Side-chain changes in a nanobody against a DUF952 domain-containing protein

The target is a DUF952 domain-containing protein, with this sequence: MIFHITRMEEWEKATQEGMYTSQHLEKEGFIHCADPHQIIKVANSLFQNQTGLAILAIDPTQVSAEIKYEDLYNVGEDFPHIYGPLNIEAVICVSTFGPENDGTFRLPTRMKELLRD

The starting nanobody, numbered sequentially along its chain, is: EVQLVESGGGLVQPGGSLRLSCAASGRTLWISYMGWFRQAPGQEREFVALIFLPGGSTDYSDSAKGRFTISRDNAKNTVYLQMNSLKPEDTGVYFCAAQLAGHDYWNYWGQGTQVTVSS

This is the structural model for those sequences.
């Protein structure tokens, strides 16, 4: 299971259109994702204090586009990148994703439960 | 926080060249794009060039294409704008900007450096 952080409005648009795409896909050629052990660190590094976000839990075996693990920013670990549009059926859970009172993020309880399975 | 500091602006004759630099400091690890914008007096700020730091791909405005080249150092903390064949229309304040990974807007801006192409 891999995760993607996006704006809630972008996810809502994707459900209406039947496919999730983003400006990053068009400009960079891929959608940014993270493994379970990476996602909260990413959220706190890049999105601290930001509201209006959604987190997508994605089954990588259901993703139709190619997934590559790459360390594009030289952070010392590889991250999953989806090189194409994200088919909606690969998204197995969606939650609002807002910061805690201190501005940091925690993984939603629903998604913690999915990782135990 | 990211701090961006431009340098290299100045006065130059038409047909001349300048090289602008933008040094990024602070929490620079997650910068995905750096770019250049310019603003002439009484005009809106306009896009000039950008570079996608991980992949190195570039994009240019129509007015910059063929005359300006954006590049970066190996450490990805400094970007350059080589401006050749300068015209009076290129006069303005040139701003460096940076966009973080996963964002769709320019998160940080420099103070700007003046470029003046005389006569």
């Amino acid at each position: 299971m891999i995760f993607h952080i996006t704006r809630m409005e972008e996810w809502e648009k994707a459900t209406q259109e039947g496919m999730y795409t983003s400006q990053h896909l068009e400009k960079e050629g891929f959608i940014h994702c993270a493994d379970p052990h990476q996602i909260i660190k990413v959220a706190n590094s890049l999105f601290q204090n930001q509201t209006g976000l959604a987190i997508l839990a994605i089954d990588p075996t259901q993703v139709s586009a190619e997934i590559k693990y790459e360390d594009l920013y030289n952070v010392g670990e590889d991250f999953p990148h989806i090189y194409g549009p994200l088919n909606i059926e690969a998204v197995i859970c969606v939650s609002t994703f807002g910061p805690e009172n201190d501005g940091t993020f925690r993984l939603p309880t629903r998604m913690k439960e999915l990782l135990r399975d | 926080e990211v701090q961006l500091v431009e340098s290299g602006g100045g006065l130059v004759q038409p047909g001349g060249s300048l090289r602008l630099s933008c040094a990024a400091s602070g929490r620079t690890l997650w910068i995905s794009y750096m770019g250049w914008f310019r603003q002439a007096p009484g005009q809106e700020r306009e896009f000039v060039a950008l570079i996608f730091l991980p992949g190195g791909s570039t994009d240019y405005s129509d007015s910059a294409k063929g005359r300006f080249t954006i590049s970066r150092d190996n450490a990805k903390n400094t970007v350059y704008l080589q401006m050749n064949s300068l015209k009076p229309e290129d006069t303005g304040v040139y701003f460096c900007a940076a966009q973080l990974a996963g964002h769709d807007y320019w998160n940080y801006w420099g103070q700007g450096t003046q470029v003046t192409v005389s006569s």

All structures and binding effects described here are computed predictions, and none has been measured.

The first variant combines W30F in the binder's CDR1 loop with P54K in CDR2. W30 lies against target L46, Y73, V75 and F79, while P54 rests on target L72 and Y73. The pair likely disfavors complex formation strongly, so the starting design remains the current lead. The variant cannot be placed on the target with confidence. Lysine brings a flexible, charged chain to a largely nonpolar contact, but this variant alone cannot separate the two changes.

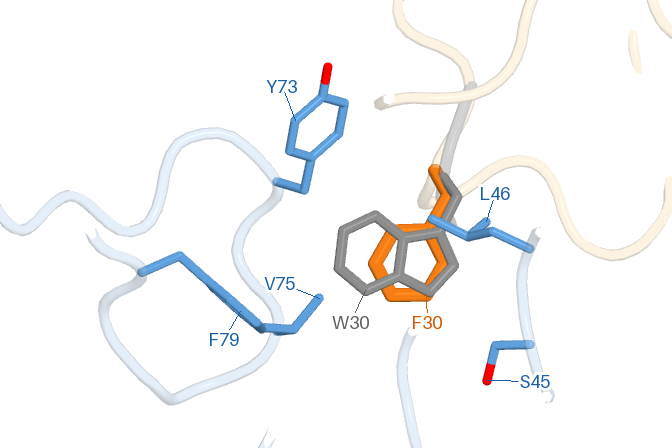
W30F beside target L46, Y73, V75 and F79, with the old side chain gray, the new one orange and target residues blue. Throughout, dashed lines are the polar contacts of just the one model drawn; the text counts only contacts that most of the models share.

F52R changes a CDR2 phenylalanine that packs against target E28 and F30. It seems to hurt predicted binding and is dropped. No dependable bound arrangement emerges. An arginine near a glutamate suggests a salt bridge, but the ring's flat, nonpolar face is probably worth more here.

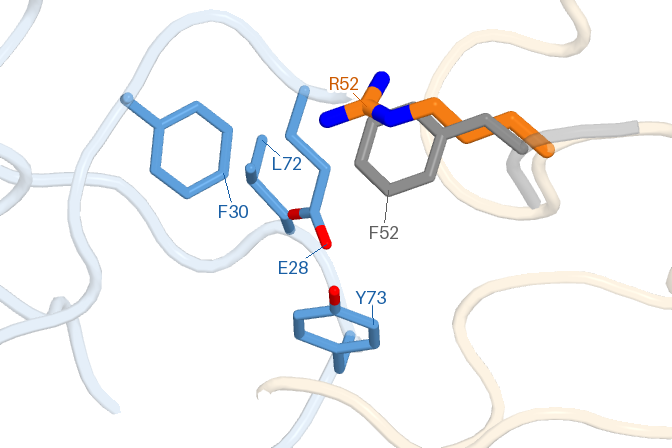
F52R with target E28, F30, L72 and Y73.

The next variant pairs W30F with F52Y, changing the rings that meet the target's L46 and Y73 patch and its E28 and F30, respectively. Predicted affinity is roughly maintained, and the current lead stays. Binder F30 keeps the tryptophan's partners. Y52 hydrogen-bonds to target E28 and still packs on it, but leaves target F30. Meanwhile, binder Y33 loses its own hydrogen bond to E28 and picks up target K27, so one bond to the glutamate has simply replaced another.

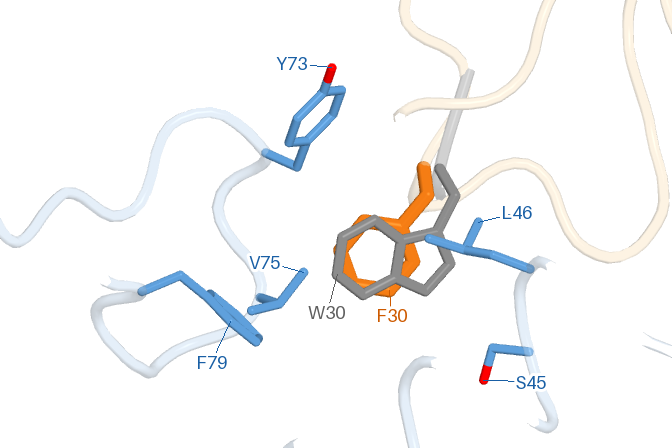
W30F with target S45, L46, Y73, V75 and F79.

A101N and G102D alter neighbors in CDR3, where A101 touches target Y73 and the backbone of G102 hydrogen-bonds to target H24. Per the model, binding moves sharply downward, and neither change is kept. The bound position becomes uncertain. Two very small residues have become larger and polar, which could crowd the loop or bury groups that prefer water.

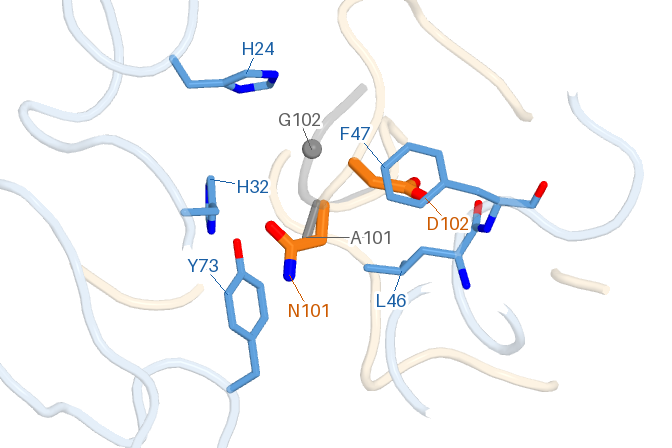
A101N and G102D laid onto the earlier design's pose, near target H24, H32, L46, F47 and Y73.

W30I puts a branched aliphatic side chain in place of the ring that contacts target L46, Y73, V75 and F79. This variant is expected to associate less readily than the current lead and is set aside. It has no reliable modelled fit. Isoleucine is hydrophobic, but it may lack the reach and flat surface needed to span this patch.

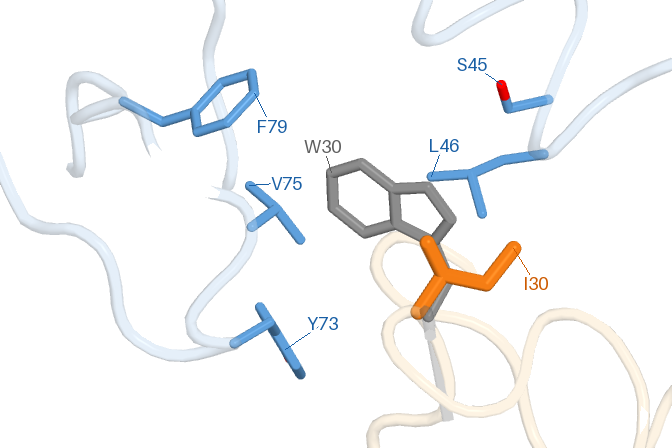
W30I with target S45, L46, Y73, V75 and F79.

L29Q changes the adjacent CDR1 leucine, which leans on target V75. It likely disfavors complex formation, leaving the current lead in place. The prediction does not settle on a clear complex. A plausible reason is that valine offers no hydrogen-bonding partner on its side chain for the glutamine amide.

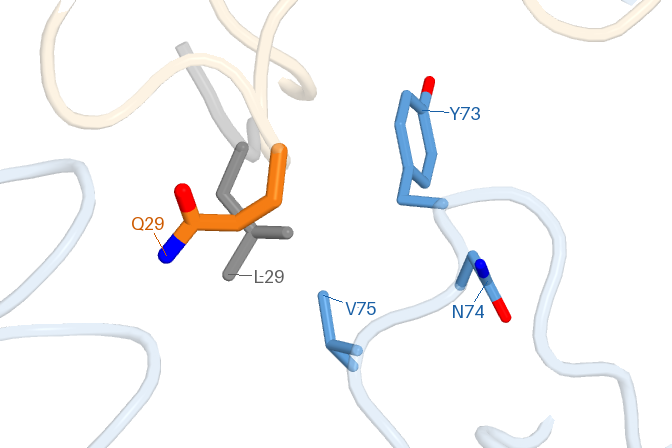
L29Q with target Y73, N74 and V75.

I31N in CDR1 comes together with G102P in CDR3. I31 only grazes target Y73, whereas G102 makes the backbone hydrogen bond to target H24. The combination seems to hurt predicted binding badly and is discarded. No trustworthy placement is found. Proline restricts the backbone and lacks an amide hydrogen, so it may distort CDR3, although the loss of the isoleucine could also contribute.

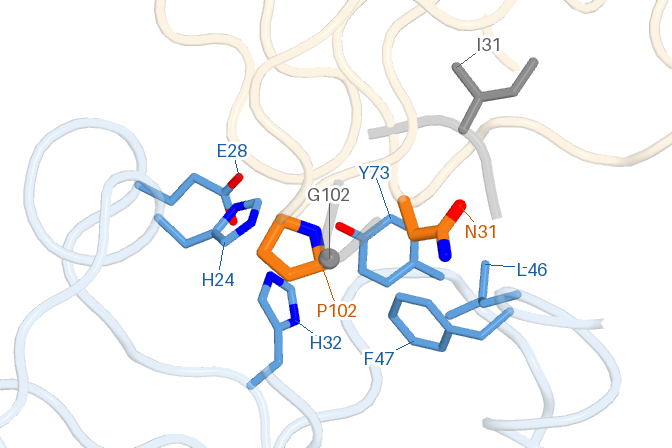
G102P and I31N laid onto the earlier design's pose, near target H24, E28, H32, L46, F47 and Y73.

W30L tries leucine against the tryptophan's partners, target L46, Y73, V75 and F79. Predicted affinity decreases greatly relative to the current lead, which is retained. Again the docking is uncertain. Taken with the isoleucine result, this suggests that hydrophobicity alone is insufficient at position 30.

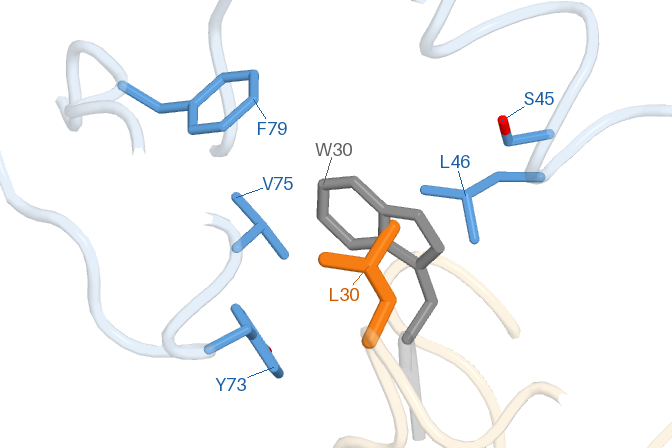
W30L with target S45, L46, Y73, V75 and F79.

A101K replaces the small methyl group that touches target Y73 with a long, positively charged chain. Modelled binding moves far downward, and the change is rejected. There is no convincing complex to inspect. The lysine probably has to bury its charge among nonpolar and aromatic residues, paying to shed water with little in return.

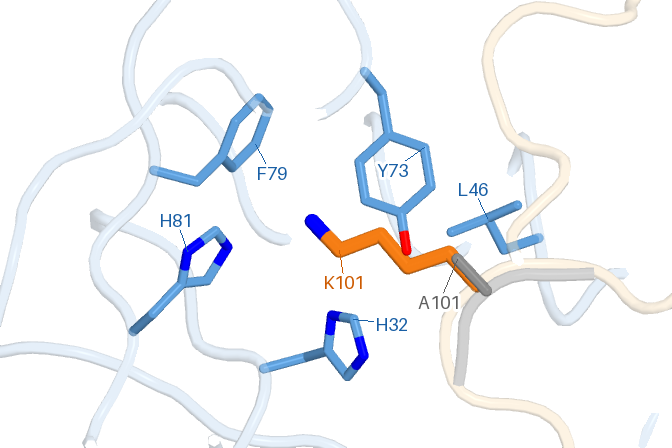
A101K with target H32, L46, Y73, F79 and H81.

W30F now appears by itself, trimming the tryptophan that sits on target L46, Y73, V75 and F79. The variant is predicted to associate more readily and becomes the current lead, so W30F is carried forward. Phenylalanine keeps those partners and adds target S45, while binder S32 switches from packing on target Y73 to hydrogen-bonding with it. The smaller ring may seat more neatly while preserving the aromatic face that isoleucine and leucine lack. Looking back, this points to P54K as the liability in the first variant and suggests that F52Y cancelled the benefit in the third.

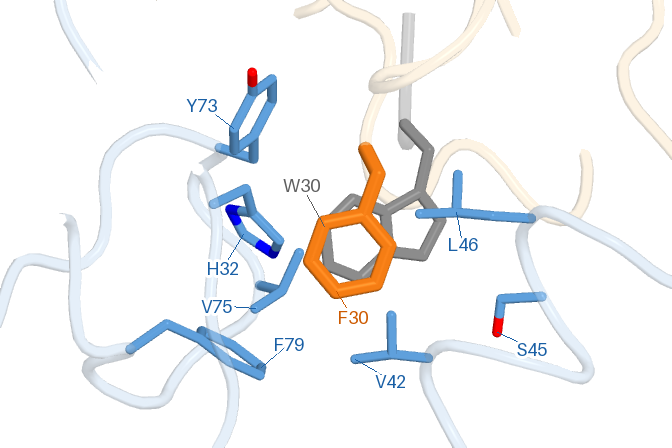
W30F with target H32, V42, S45, L46, Y73, V75 and F79.

L100R changes a CDR3 leucine that packs against target L46. It likely disfavors complex formation by a wide margin and is not adopted. The model gives no secure binding position. A leucine-to-leucine contact benefits from excluding water, and a charged guanidinium group is presumably a poor substitute.

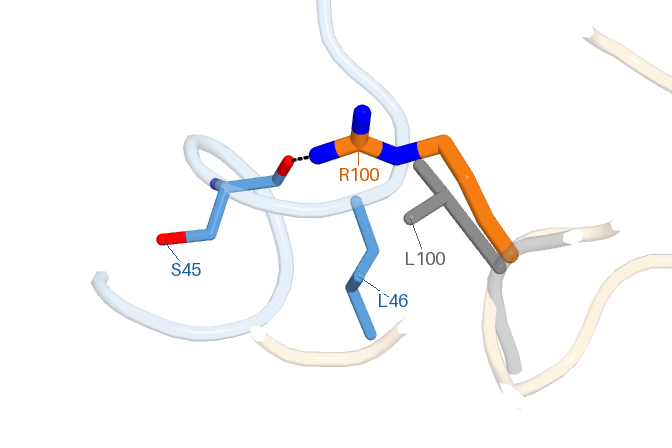
L100R with target S45 and L46.

L29S shortens the binder side chain that rests on target V75. It seems to hurt predicted binding severely, so the leucine stays. Serine scarcely reaches V75, and binder S32 gives up its hydrogen bond to target Y73 and returns to packing. Both polar replacements at position 29 fare poorly, suggesting that nonpolar bulk helps seat this stretch of CDR1.

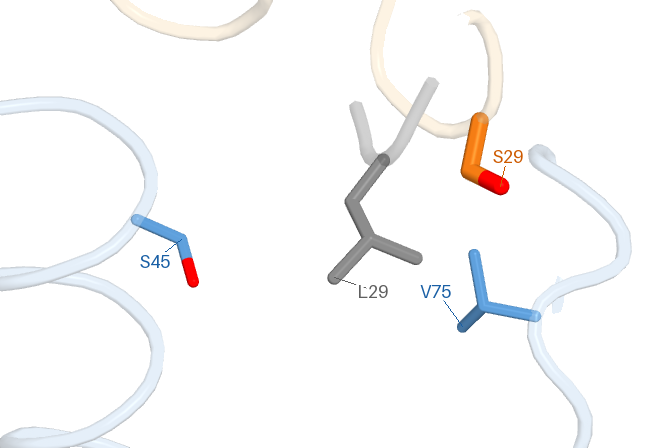
L29S with target S45 and V75.

S32M replaces the CDR1 serine that hydrogen-bonds to target Y73. Computed affinity decreases, and the current lead is unchanged. Methionine packs against target F30, H32 and Y73, but the hydrogen bond is gone and binder P54 loses its contact with Y73. The longer chain may crowd its neighbors, so touching more of the target need not mean fitting it better.

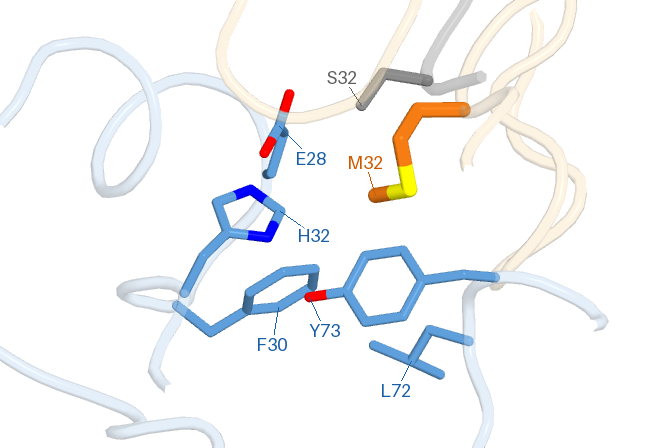
S32M with target E28, F30, H32, L72 and Y73.

Y105W enlarges a CDR3 ring that only brushes target Q50. Per the model, binding moves downward, so the tyrosine is kept. Tryptophan does pack against Q50, and the contacts do not explain the decline.

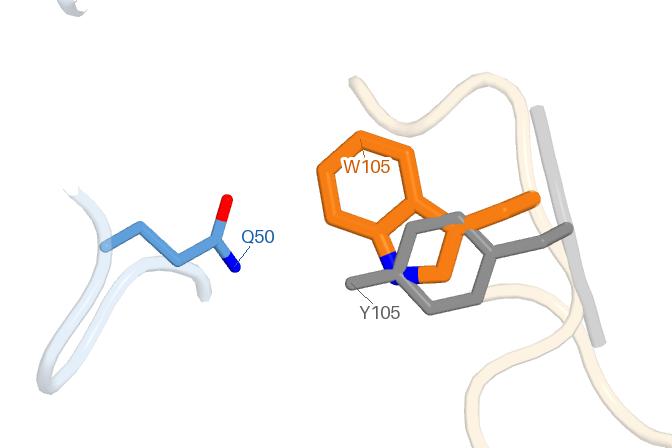
Y105W with target Q50.

G102K adds a long side chain to a glycine that, in the current lead, makes only glancing contact with target H24 and F47. The variant is expected to associate much less readily and is dropped. Its position on the target is unresolved. Every variant that replaces G102 fares badly, and this one isolates the position. The site may have little room, or the loop may need a backbone shape that glycine adopts easily.

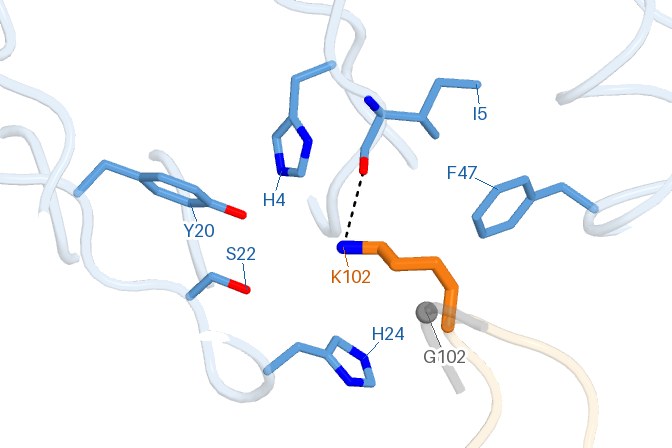
G102K with target H4, I5, Y20, S22, H24 and F47.

Q99I and A101L both change CDR3. Q99 has no persistent contact with the target, and A101 touches target Y73. Together they likely favor complex formation strongly, and both are carried into the new current lead. L101 packs against target H32, L46 and Y73, while I99 still makes no lasting contact. Elsewhere, binder T28 takes over from L29 on target V75, P54 gains target F30, and the backbone of framework residue N74 hydrogen-bonds to the target's own N74. The bond from binder S32 to target Y73 is lost.

Leucine plausibly fills a nonpolar space that alanine leaves open and that asparagine or lysine would suit poorly. However, I99 could help by shaping the loop, so the predicted gain belongs to the pair.

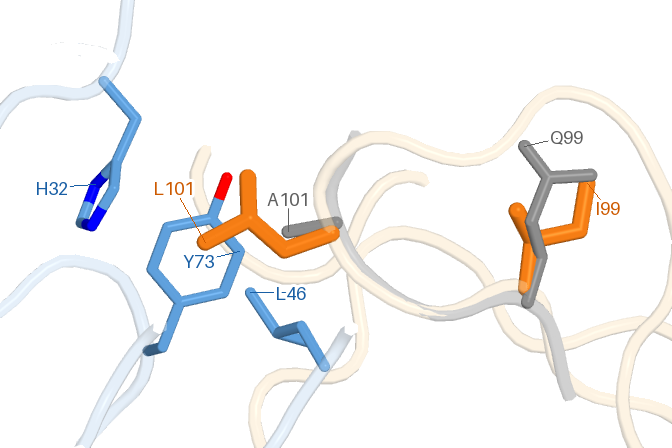
A101L and Q99I with target H32, L46 and Y73.

Y33Q in CDR1 is combined with L101V. Y33 both packs on and hydrogen-bonds to target E28, and L101 contacts target H32, L46 and Y73. The pair seems to hurt predicted binding greatly and is not kept. Valine retains the leucine's partners, but Q33 leaves E28 and only skims target K27. Binder F52 trades target F30 for K27, T28 loses target V75, and D104 merely packs on target Q23 where it had a hydrogen bond. Losing the tyrosine is the more visible disruption, though a looser fit from valine cannot be excluded.

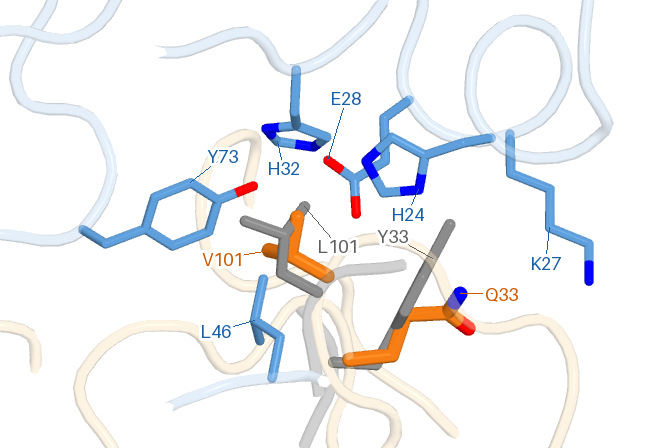
L101V and Y33Q with target H24, K27, E28, H32, L46 and Y73.

Y33R changes that same tyrosine alone, putting a positive charge in place of the ring bonded to target E28. Predicted affinity decreases steeply, and the current lead stands. Arginine forms no salt bridge with E28 and makes only faint contact with target Q23. The binder shifts, so that its F30 reaches target H32 and its G55 backbone bonds to E28. Binder F52 again swaps target F30 for K27, and D104 loses its bond to target Q23. These shared losses suggest that the tyrosine holds the surrounding interface in register.

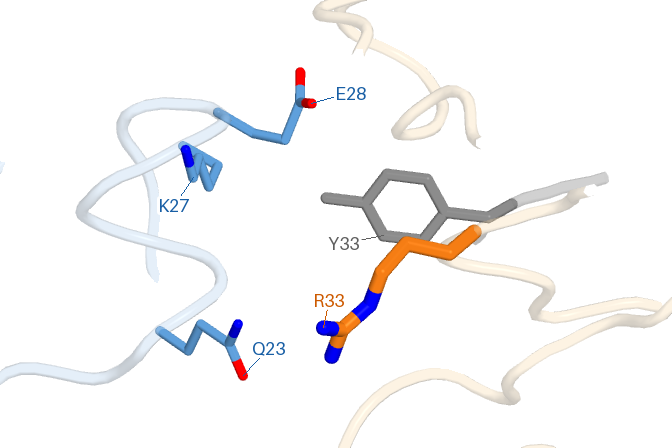
Y33R with target Q23, K27 and E28.

The best design overall carries W30F, Q99I and A101L. It has a confidently modelled interface and is predicted to bind far better than the start.

Its sequence is: EVQLVESGGGLVQPGGSLRLSCAASGRTLFISYMGWFRQAPGQEREFVALIFLPGGSTDYSDSAKGRFTISRDNAKNTVYLQMNSLKPEDTGVYFCAAILLGHDYWNYWGQGTQVTVSS

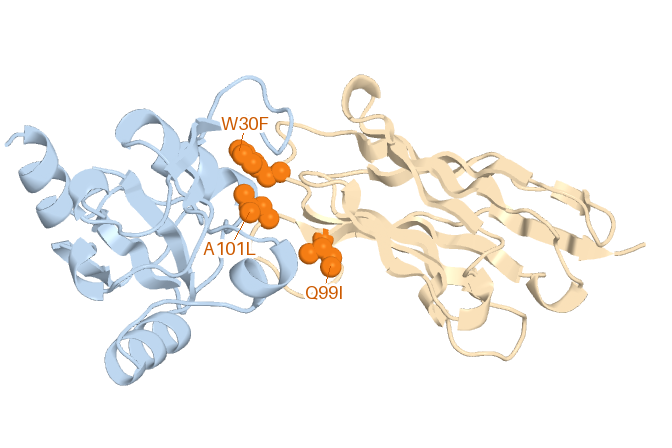
The whole final complex, with the target pale blue, the binder pale orange and side chains that differ from the start shown as orange spheres.

The predictions favor a binder that covers the target surface around L46 and Y73 with well-fitted nonpolar side chains. Binder position 30 does best as phenylalanine, spanning target S45, L46, Y73, V75 and F79. Leucine at 100 meets target L46, and leucine at 101, introduced together with I99, reaches target H32, L46 and Y73. In CDR2, F52 covers target E28 and F30, and P54 covers target F30, L72 and Y73.

Around this core, the favored design keeps specific polar contacts, above all the hydrogen bond and packing of binder Y33 with target E28. Binder H103 bonds to target Q50 and the L46 backbone while packing on L46 and F47. Binder D104 bonds to target Q23, and the framework N74 backbone to target N74, although these last three binder positions are never varied.

The predictions argue against aliphatic replacements at binder position 30, polar residues at 29, extra bulk at 32 or 105, and replacing G102. They also disfavor lysine or arginine at 33, 52, 54, 100 and 101, even where target E28 is nearby. On this target, they favor rings and compact nonpolar side chains that fit without displacing their neighbors.